# Fitting a minibinder to a SnoaL-like domain

Exposed tryptophans and long, positively charged side chains make different demands on a binder. The rings offer broad surfaces to cover, while the charges need water or polar partners. The site studied here, on a SnoaL-like domain-containing protein from Intrasporangium, presented both. All structures and binding effects described below were predicted by computation, and none was measured.

Target sequence: MLADWVWRRQVAKVHAAFEALDADRLVQFWPDDVVVEFQPGTPMAGEWRGRAEVTALFRALFAQNVSLRATLHHVAVQRPWSPTGTCTALVEWSAVERGRDGHTLDVRLVSVAELRHWKTVRTRDFFFDVPGVAAHFATVDLPPRQATAPATPTAA

Starting minibinder, 67 residues: SNSGVPPLSPEDQALFDSLVDRLMDALMAANALANDPDDDEDTKKRLSEAKQEVASAKAQLEELKNR

In silico complex, binder last:
């Protein structure tokens, strides 16, 4: 399908920023109010809000690595040609991350990117190897983040 | 890397990259113009031109895919 062909290229550009370990390149087109969310059980779990906070996060995570190699497996995009630029990309990929401390992480993951006006407004990362991610980043001094709201109340 | 796509010649790869950039730029322009609060005739004309560029870039990408 044309959409698969086009969107795999767009994802490859994002993965090139990861492989370059370049946080500024990664976030350069993200809006000021972007949200990045990581699966529970990782040191970076939960929400990181705003481009400054998100940039500081990726700088800290990338500083753990001497290299990162990305392999793209699958891309699926809801409404890939949306006239409002509102779409959702589901990206299954793997990262081989070699740490400065000699630890190697080889993890398969799914990244869910929500776009509005063709800008990434939220990402969510789900890892197939949560203990491996936790071990790889165990000694990283994560930047501060704003307190997030507690879990959504159960009453409607 | 786009490992699920057959290799293109260097010339066709450059064309593909250019057409995708044109397509994405046109999609972004059309969205920005559609949301411009100044909905005047110039904005409407530019929006129509951006939509035509989307259609043109998609058609050329489809042609390239079918070579």
């Amino acid at each position: 399908m044309l959409a698969d062909w086009v969107w795999r290229r767009q994802v490859a550009k994002v993965h090139a920023a990861f492989e370059a370990l370049d946080a500024d390149r990664l976030v350069q087109f993200w809006p000021d109010d972007v949200v990045v969310e990581f699966q529970p059980g990782t040191p970076m779990a939960g929400e990181w809000r705003g481009r400054a906070e998100v940039t500081a996060l990726f700088r800290a995570l990338f500083a753990q690595n001497v290299s990162l190699r990305a392999t793209l497996h699958h891309v699926a995009v809801q409404r890939p040609w949306s006239p409002t630029g509102t779409c959702t990309a589901l990206v299954e990929w793997s990262a081989v991350e070699r740490g400065r401390d000699g630890h190697t992480l080889d993890v398969r993951l799914v990244s869910v990117a929500e776009l509005r006006h063709w800008k990434t407004v939220r990402t969510r990362d789900f890892f197939f190897d949560v203990p491996g991610v936790a071990a790889h980043f165990a000694t990283v001094d994560l930047p501060p983040r704003q307190a997030t709201a507690p879990a959504t109340p159960t009453a409607a | 890397s786009n490992s699920g796509v057959p290799p293109l010649s260097p010339e066709d790869q450059a064309l593909f990259d250019s057409l995708v950039d044109r397509l994405m730029d046109a999609l972004m322009a059309a969205n920005a113009l559609a949301n411009d609060p100044d909905d005047d005739e110039d904005t409407k004309k530019r929006l129509s031109e951006a939509k035509q560029e989307v259609a043109s870039a998609k058609a050329q990408l489809e042609e390239l895919k079918n070579r």

The binder had an N-terminal loop and two helices. Its first helix ran from the target's helical residues Trp5, Val6 and Arg9 to the loop residues Trp81 and Trp118, while its second helix lay against Leu2, Trp5 and Trp81. Each design was made from, and compared with, the current lead, initially this starting sequence. All replacements were in the binder.

## Tyrosine in place of Phe16, aspartate in place of Leu27

This design scored far below the current lead. Tyr16 kept the phenylalanine's contacts with target Trp5 and Arg9, adding hydrogen bonds to Gln10 and the Val6 backbone. Further along the first helix, Leu27 had rested against target Trp81 and Trp118, whereas Asp27 only grazed the Trp81 loop. The binder also shifted, losing the salt bridge from its Asp17 to target Arg9. A short carboxylate probably covered tryptophan poorly, although either replacement could have been responsible.

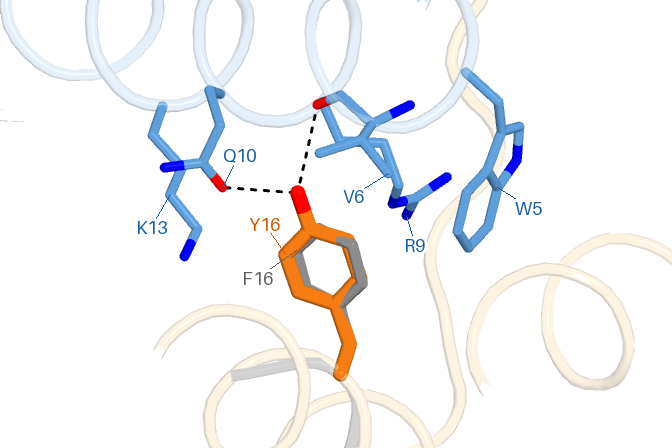
Tyrosine in place of Phe16 near target Trp5, Val6, Arg9 and Gln10, with the old binder laid onto the new pose (old side chain gray, new one orange, target residues blue). In every panel, a dashed line is a polar contact in that particular model; the text counts only contacts that most of the models share.

## Tyrosine in place of Leu23

With this replacement alone, the design fell far below the current lead. Leu23, in the first helix, had sat against target Val6 and Trp81, but the tyrosine variant could not be placed reliably on the target. The space may have suited leucine's branched shape better than a larger ring with a polar tip.

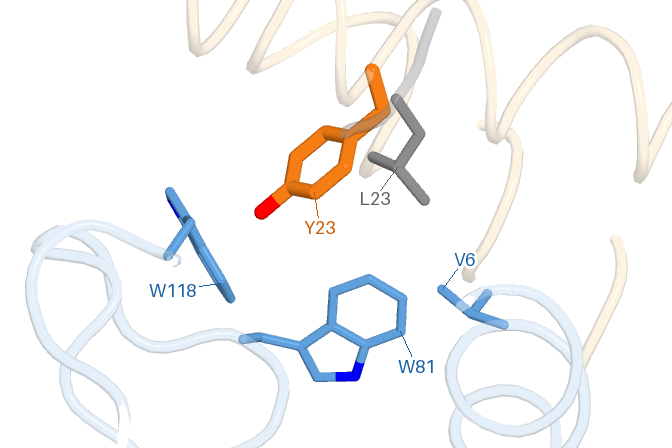
Tyrosine in place of Leu23, beside target Val6, Trp81 and Trp118.

## Isoleucine in place of Lys65

The design scored level with the current lead and was not kept. Near the end of the second helix, Lys65 had touched target Met1 and Trp5; isoleucine touched Leu2 and Trp5. Binder Glu62 gained contact with target Leu2, while binder Met24 and Leu64 lost Gln10 and Trp5, respectively. Lysine's hydrocarbon stem apparently served as well as a fully nonpolar side chain.

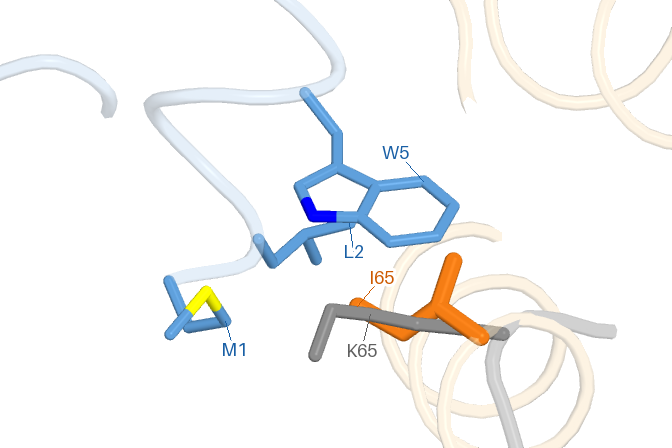
Isoleucine in place of Lys65, beside target Met1, Leu2 and Trp5.

## Serine in place of Val5, aspartate in place of Lys58

Together these scored far below the current lead, leaving the binding arrangement uncertain. Val5, in the binder's loop, had touched target Trp5, and Lys58, in the second helix, had lain along target Leu2 and Trp81. Both replacements reduced the hydrocarbon available to nonpolar neighbors, a plausible cost that could not be divided between them.

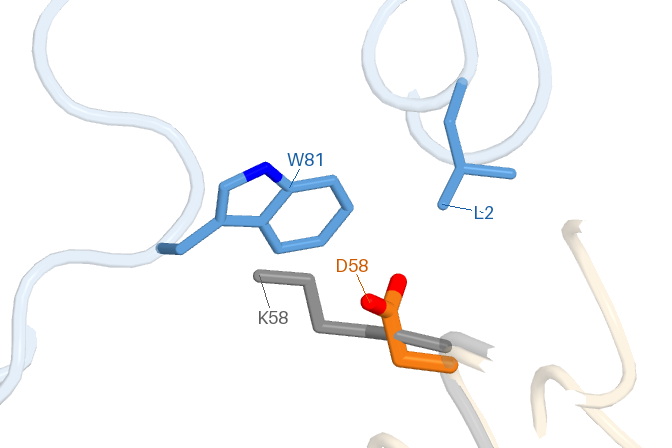
Aspartate in place of Lys58 near target Leu2 and Trp81, with the variant laid onto the earlier pose.

## Valine in place of Phe16, glutamate in place of Leu23

The result was far below the current lead, and no dependable complex emerged. Valine offered less surface than Phe16 to target Trp5 and Arg9, while glutamate brought a charge to where Leu23 had met target Val6 and Trp81. Burying a carboxylate without a partner is costly, but either change might have explained the drop.

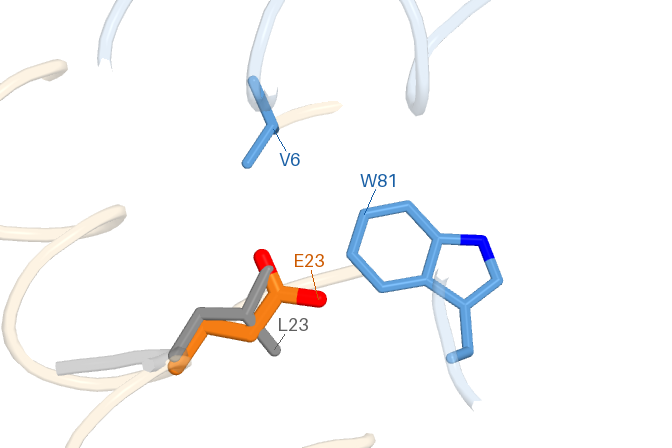
Glutamate in place of Leu23 near target Val6 and Trp81, with the variant laid onto the earlier pose.

## Alanine in place of Leu23, aspartate in place of Glu62

This pair scored far below the current lead, with no trustworthy placement. Glu62, in the second helix, had only brushed target Leu2, so removing most of Leu23 from between target Val6 and Trp81 seemed the likelier cause. Larger, charged and smaller substitutes had now all appeared in poor designs, suggesting a need for a close nonpolar fit.

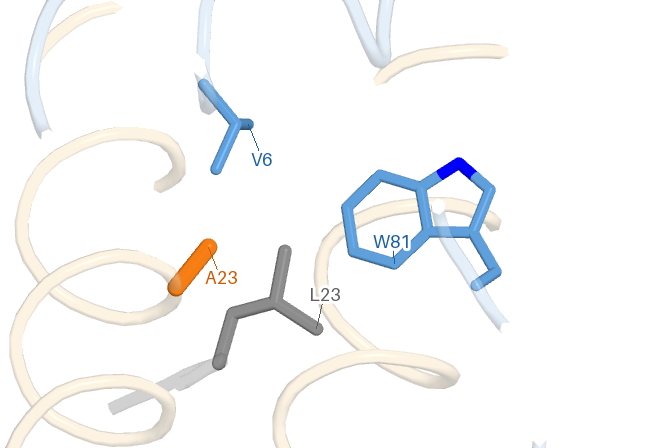
Alanine in place of Leu23, beside target Val6 and Trp81.

## Phenylalanine in place of Leu27

This design scored above the current lead and took its place. Phe27 kept contact with target Trp81 but gave up leucine's contact and backbone hydrogen bond with Trp118. The binder shifted: its Val5 moved from target Trp5 to Arg9 and Ala12, its Pro6 backbone hydrogen-bonded to Arg9, and its Asp17 left that arginine. The ring may have suited Trp81 well. The same rearranged contacts had accompanied the Tyr16/Asp27 design, so they alone did not explain the gain.

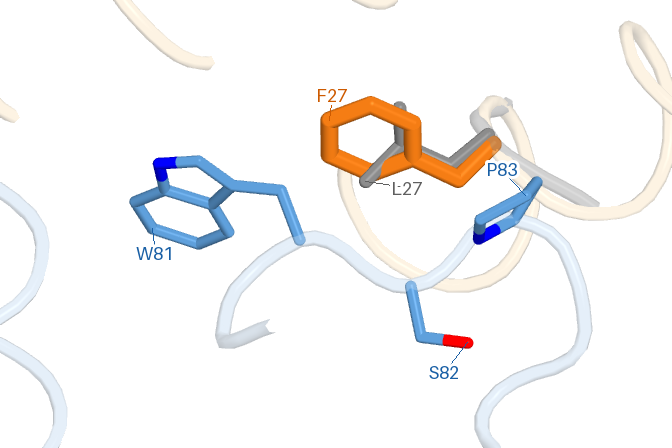
Phenylalanine in place of Leu27 near target Trp81, Ser82 and Pro83, with the old binder laid onto the new pose.

## Tyrosine in place of Val5

The replacement put the design far below the current lead. Binder Val5 had by now nestled against target Arg8, Arg9 and Ala12, and with tyrosine the complex became poorly defined. The ring was perhaps too bulky for a loop lying so close to the target's helix.

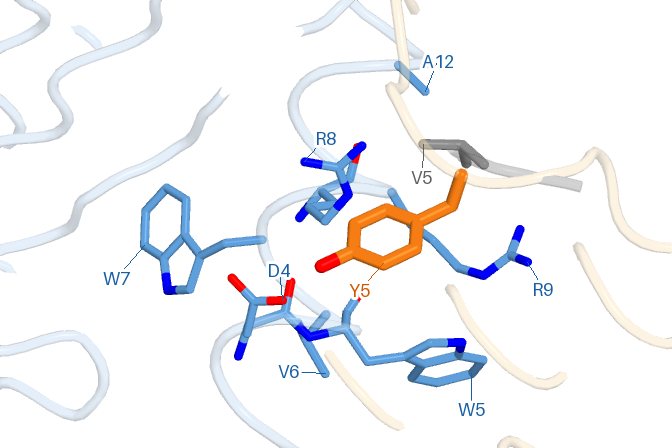
Tyrosine in place of Val5 near target Trp5, Arg8, Arg9 and Ala12, with the variant laid onto the earlier pose.

## Alanine in place of Val5

Alanine scored far below the current lead and gave no reliable pose either. Its single methyl group presumably could not match valine's contact with the stems of target Arg8 and Arg9 and with Ala12. Taken with tyrosine, it pointed to a narrow size preference.

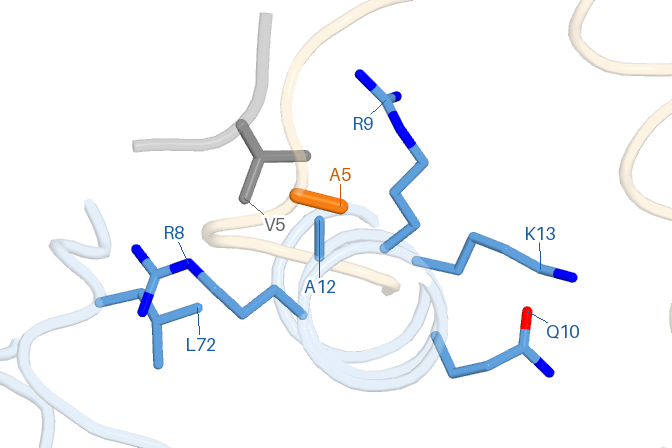
Alanine in place of Val5 near target Arg8, Arg9 and Ala12, with the variant laid onto the earlier pose.

## Tyrosine in place of Phe16, alanine in place of Leu64

This design landed far below the current lead, its position on the target unresolved. Phe16 had been surrounded by target Trp5, Val6, Arg9 and Gln10, and Leu64, in the second helix, had also covered Trp5. The added hydroxyl may have been hard to accommodate, or alanine may have left Trp5 exposed; neither was tested alone.

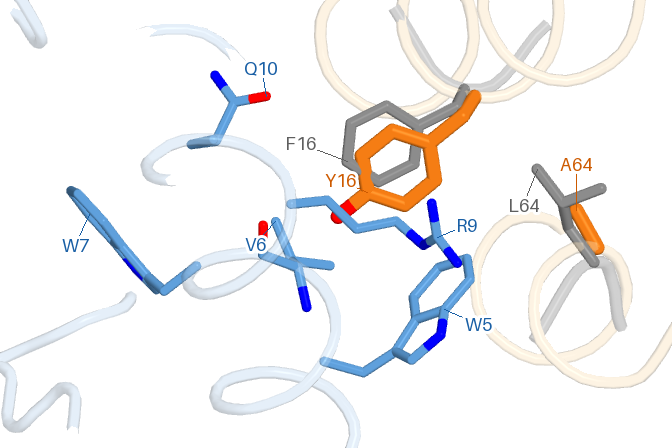
Tyrosine in place of Phe16 and alanine in place of Leu64 near target Trp5, Val6, Arg9 and Gln10, with the variant laid onto the earlier pose.

## Leucine in place of Asn31, valine in place of Leu64

The combination scored far below the current lead and yielded no convincing complex. Asn31, in the first helix, had touched target Pro83, and leucine removed its polar amide. Valine has less reach than leucine and favors helices less, so it may have covered target Trp5 poorly. The two effects remained entangled.

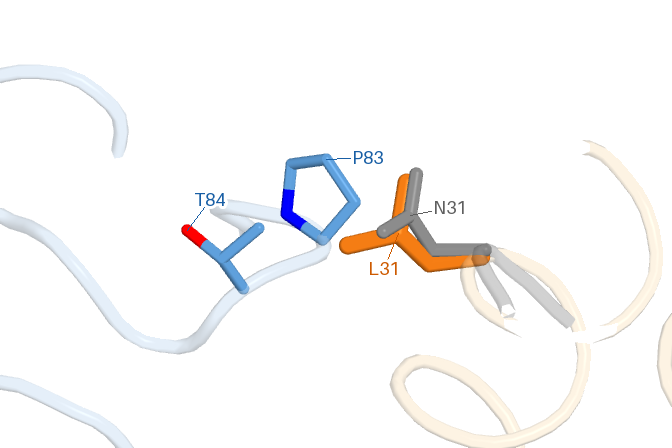
Leucine in place of Asn31 near target Pro83 and Thr84, with the variant laid onto the earlier pose.

## Arginine in place of Lys45

The design scored about even with the current lead, which was retained. Neither side chain at this second-helix position contacted the target consistently, and the charge was preserved. Binder Met28 lost contact with target His117, at no evident cost.

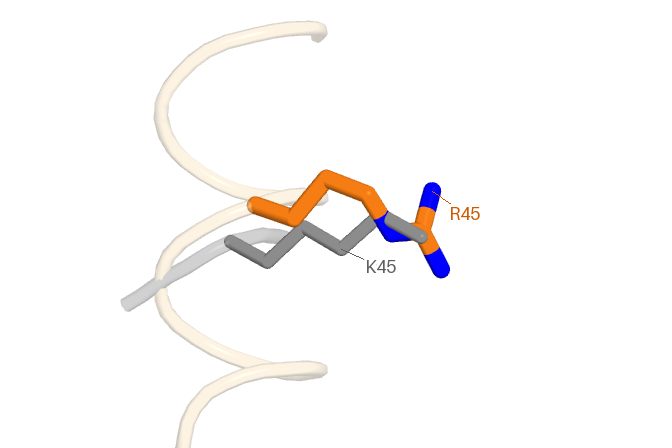
Arginine in place of Lys45, with no target residue close enough to be drawn.

## Glutamine in place of Asn2, aspartate in place of Leu61

These replacements scored far below the current lead, and the binder's placement became doubtful. Asn2, in the loop, had only skimmed the target around Ala70 and Thr71, whereas Leu61, in the second helix, had pressed against target Leu2. Putting a charge into that nonpolar contact was the more plausible cause, though it was not isolated.

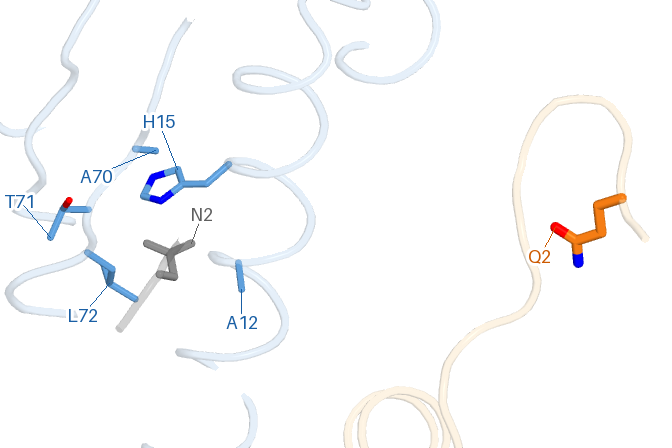
Glutamine in place of Asn2 near target Ala12, His15, Ala70 and Thr71, with the variant laid onto the earlier pose.

## Glutamate in place of Gln13, lysine in place of Phe27

The design scored above the current lead, and both replacements were carried forward. In the first helix, Gln13 had hardly reached target Lys13; glutamate formed salt bridges with both Lys13 and Arg9. Lys27 preserved contact with target Trp81 and added a hydrogen bond to its backbone, showing that a ring was not required.

Binder Asn2 also formed backbone hydrogen bonds with the target strand at Ala70 and Leu72 and touched Thr71, while binder Val5 lost Ala12. Complementary charge and lysine's long stem and polar tip could each have helped.

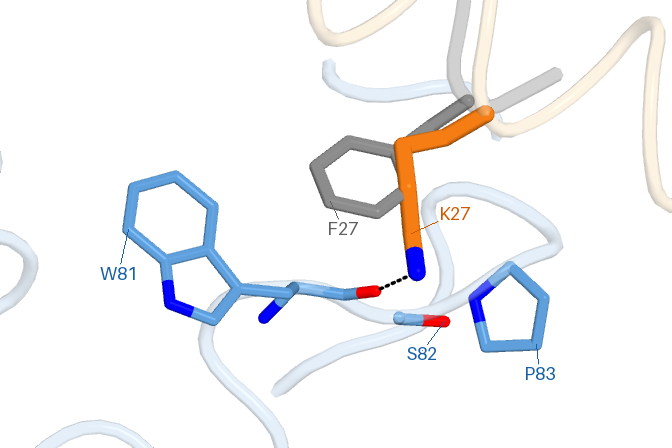
Lysine in place of Phe27, beside target Trp81, Ser82 and Pro83.

## Aspartate in place of Asn2, tryptophan in place of Asn31

This pair scored below the current lead. Asp2 kept the backbone hydrogen bonds to target Ala70 and Leu72 but lost Thr71, while binder Ser3 gained contact with target Ala12. Despite its size, Trp31 touched only target Pro83, as asparagine had. These modest changes did not clearly explain the decline.

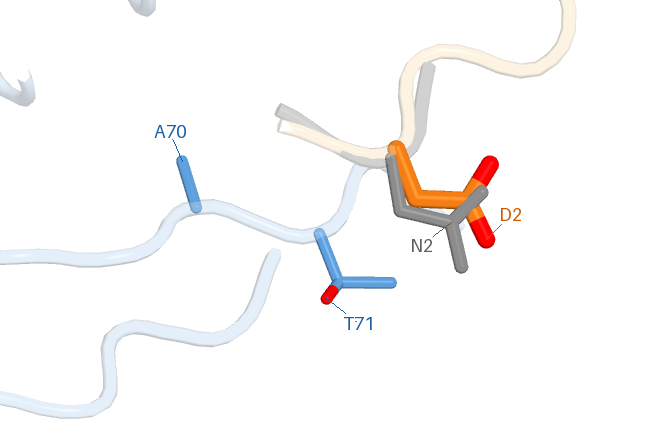
Aspartate in place of Asn2, beside target Ala70 and Thr71.

## Lysine in place of Met24, phenylalanine in place of Lys58

Scoring above the current lead, this design replaced it. Met24, in the first helix, had touched target Trp81 and Trp118; lysine retained only Trp118. Phe58 met target Leu2 and Trp81, as Lys58 had, but with a broad nonpolar face. Binder Val5 regained target Ala12, while backbone hydrogen bonds from binder Ser1 to target Glu19 and from binder Asn2 to target Leu72 disappeared. Better coverage by Phe58, or a favorable meeting of lysine with a tryptophan ring, might have supplied the gain.

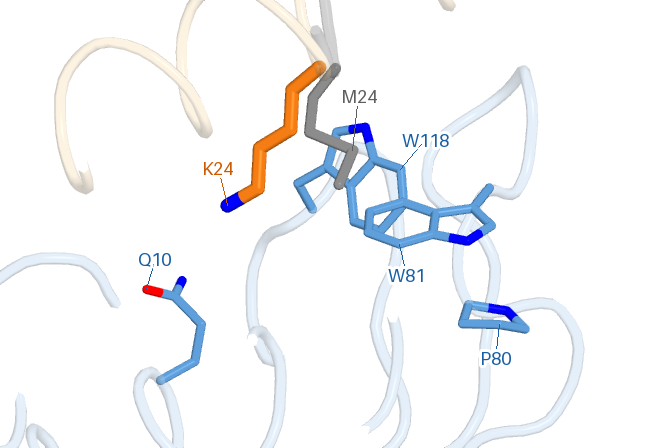
Lysine in place of Met24, near target Gln10, Pro80, Trp81 and Trp118.

## The resulting binder

That design was the best overall. It scored far above the start, with a confidently predicted interface, and carried Glu13, Lys24, Lys27 and Phe58.

Final sequence: SNSGVPPLSPEDEALFDSLVDRLKDAKMAANALANDPDDDEDTKKRLSEAKQEVASAFAQLEELKNR

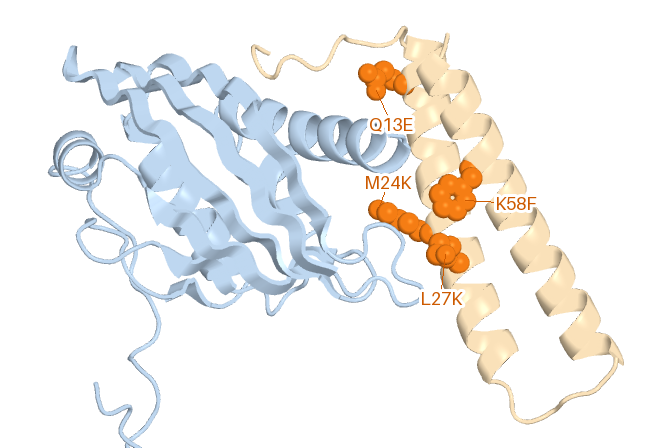
The whole final complex, with the target pale blue, the binder pale orange and side chains that differ from the start as orange spheres.

## What this target wanted from a binder

The predictions favored nonpolar coverage of the target's first helix and Trp81. Binder Val5 fitted against Arg8, Arg9 and Ala12, Phe16 and Leu64 covered Trp5, and Leu61 met Leu2 and Val6. Binder Leu23 and Phe58 both lay against Trp81. The evidence was most direct for Val5 and Leu23, where single replacements were costly.

Around this core, the favored designs offered acidic binder residues, Glu13 and Asp17, to the target's basic Arg9/Lys13 patch. They also placed long side chains, Lys24 and Lys27, beside target Trp118 and Trp81, although the charged replacements were only tested in pairs. Binder positions 45 and 65 tolerated the alternatives tried.

The predictions argued against resizing Val5 or Leu23 and, less directly, against altering Phe16, shortening Leu64, adding nonpolar bulk at Asn31, or putting carboxylates at binder positions 23, 27, 58 and 61, which faced the target's nonpolar surfaces.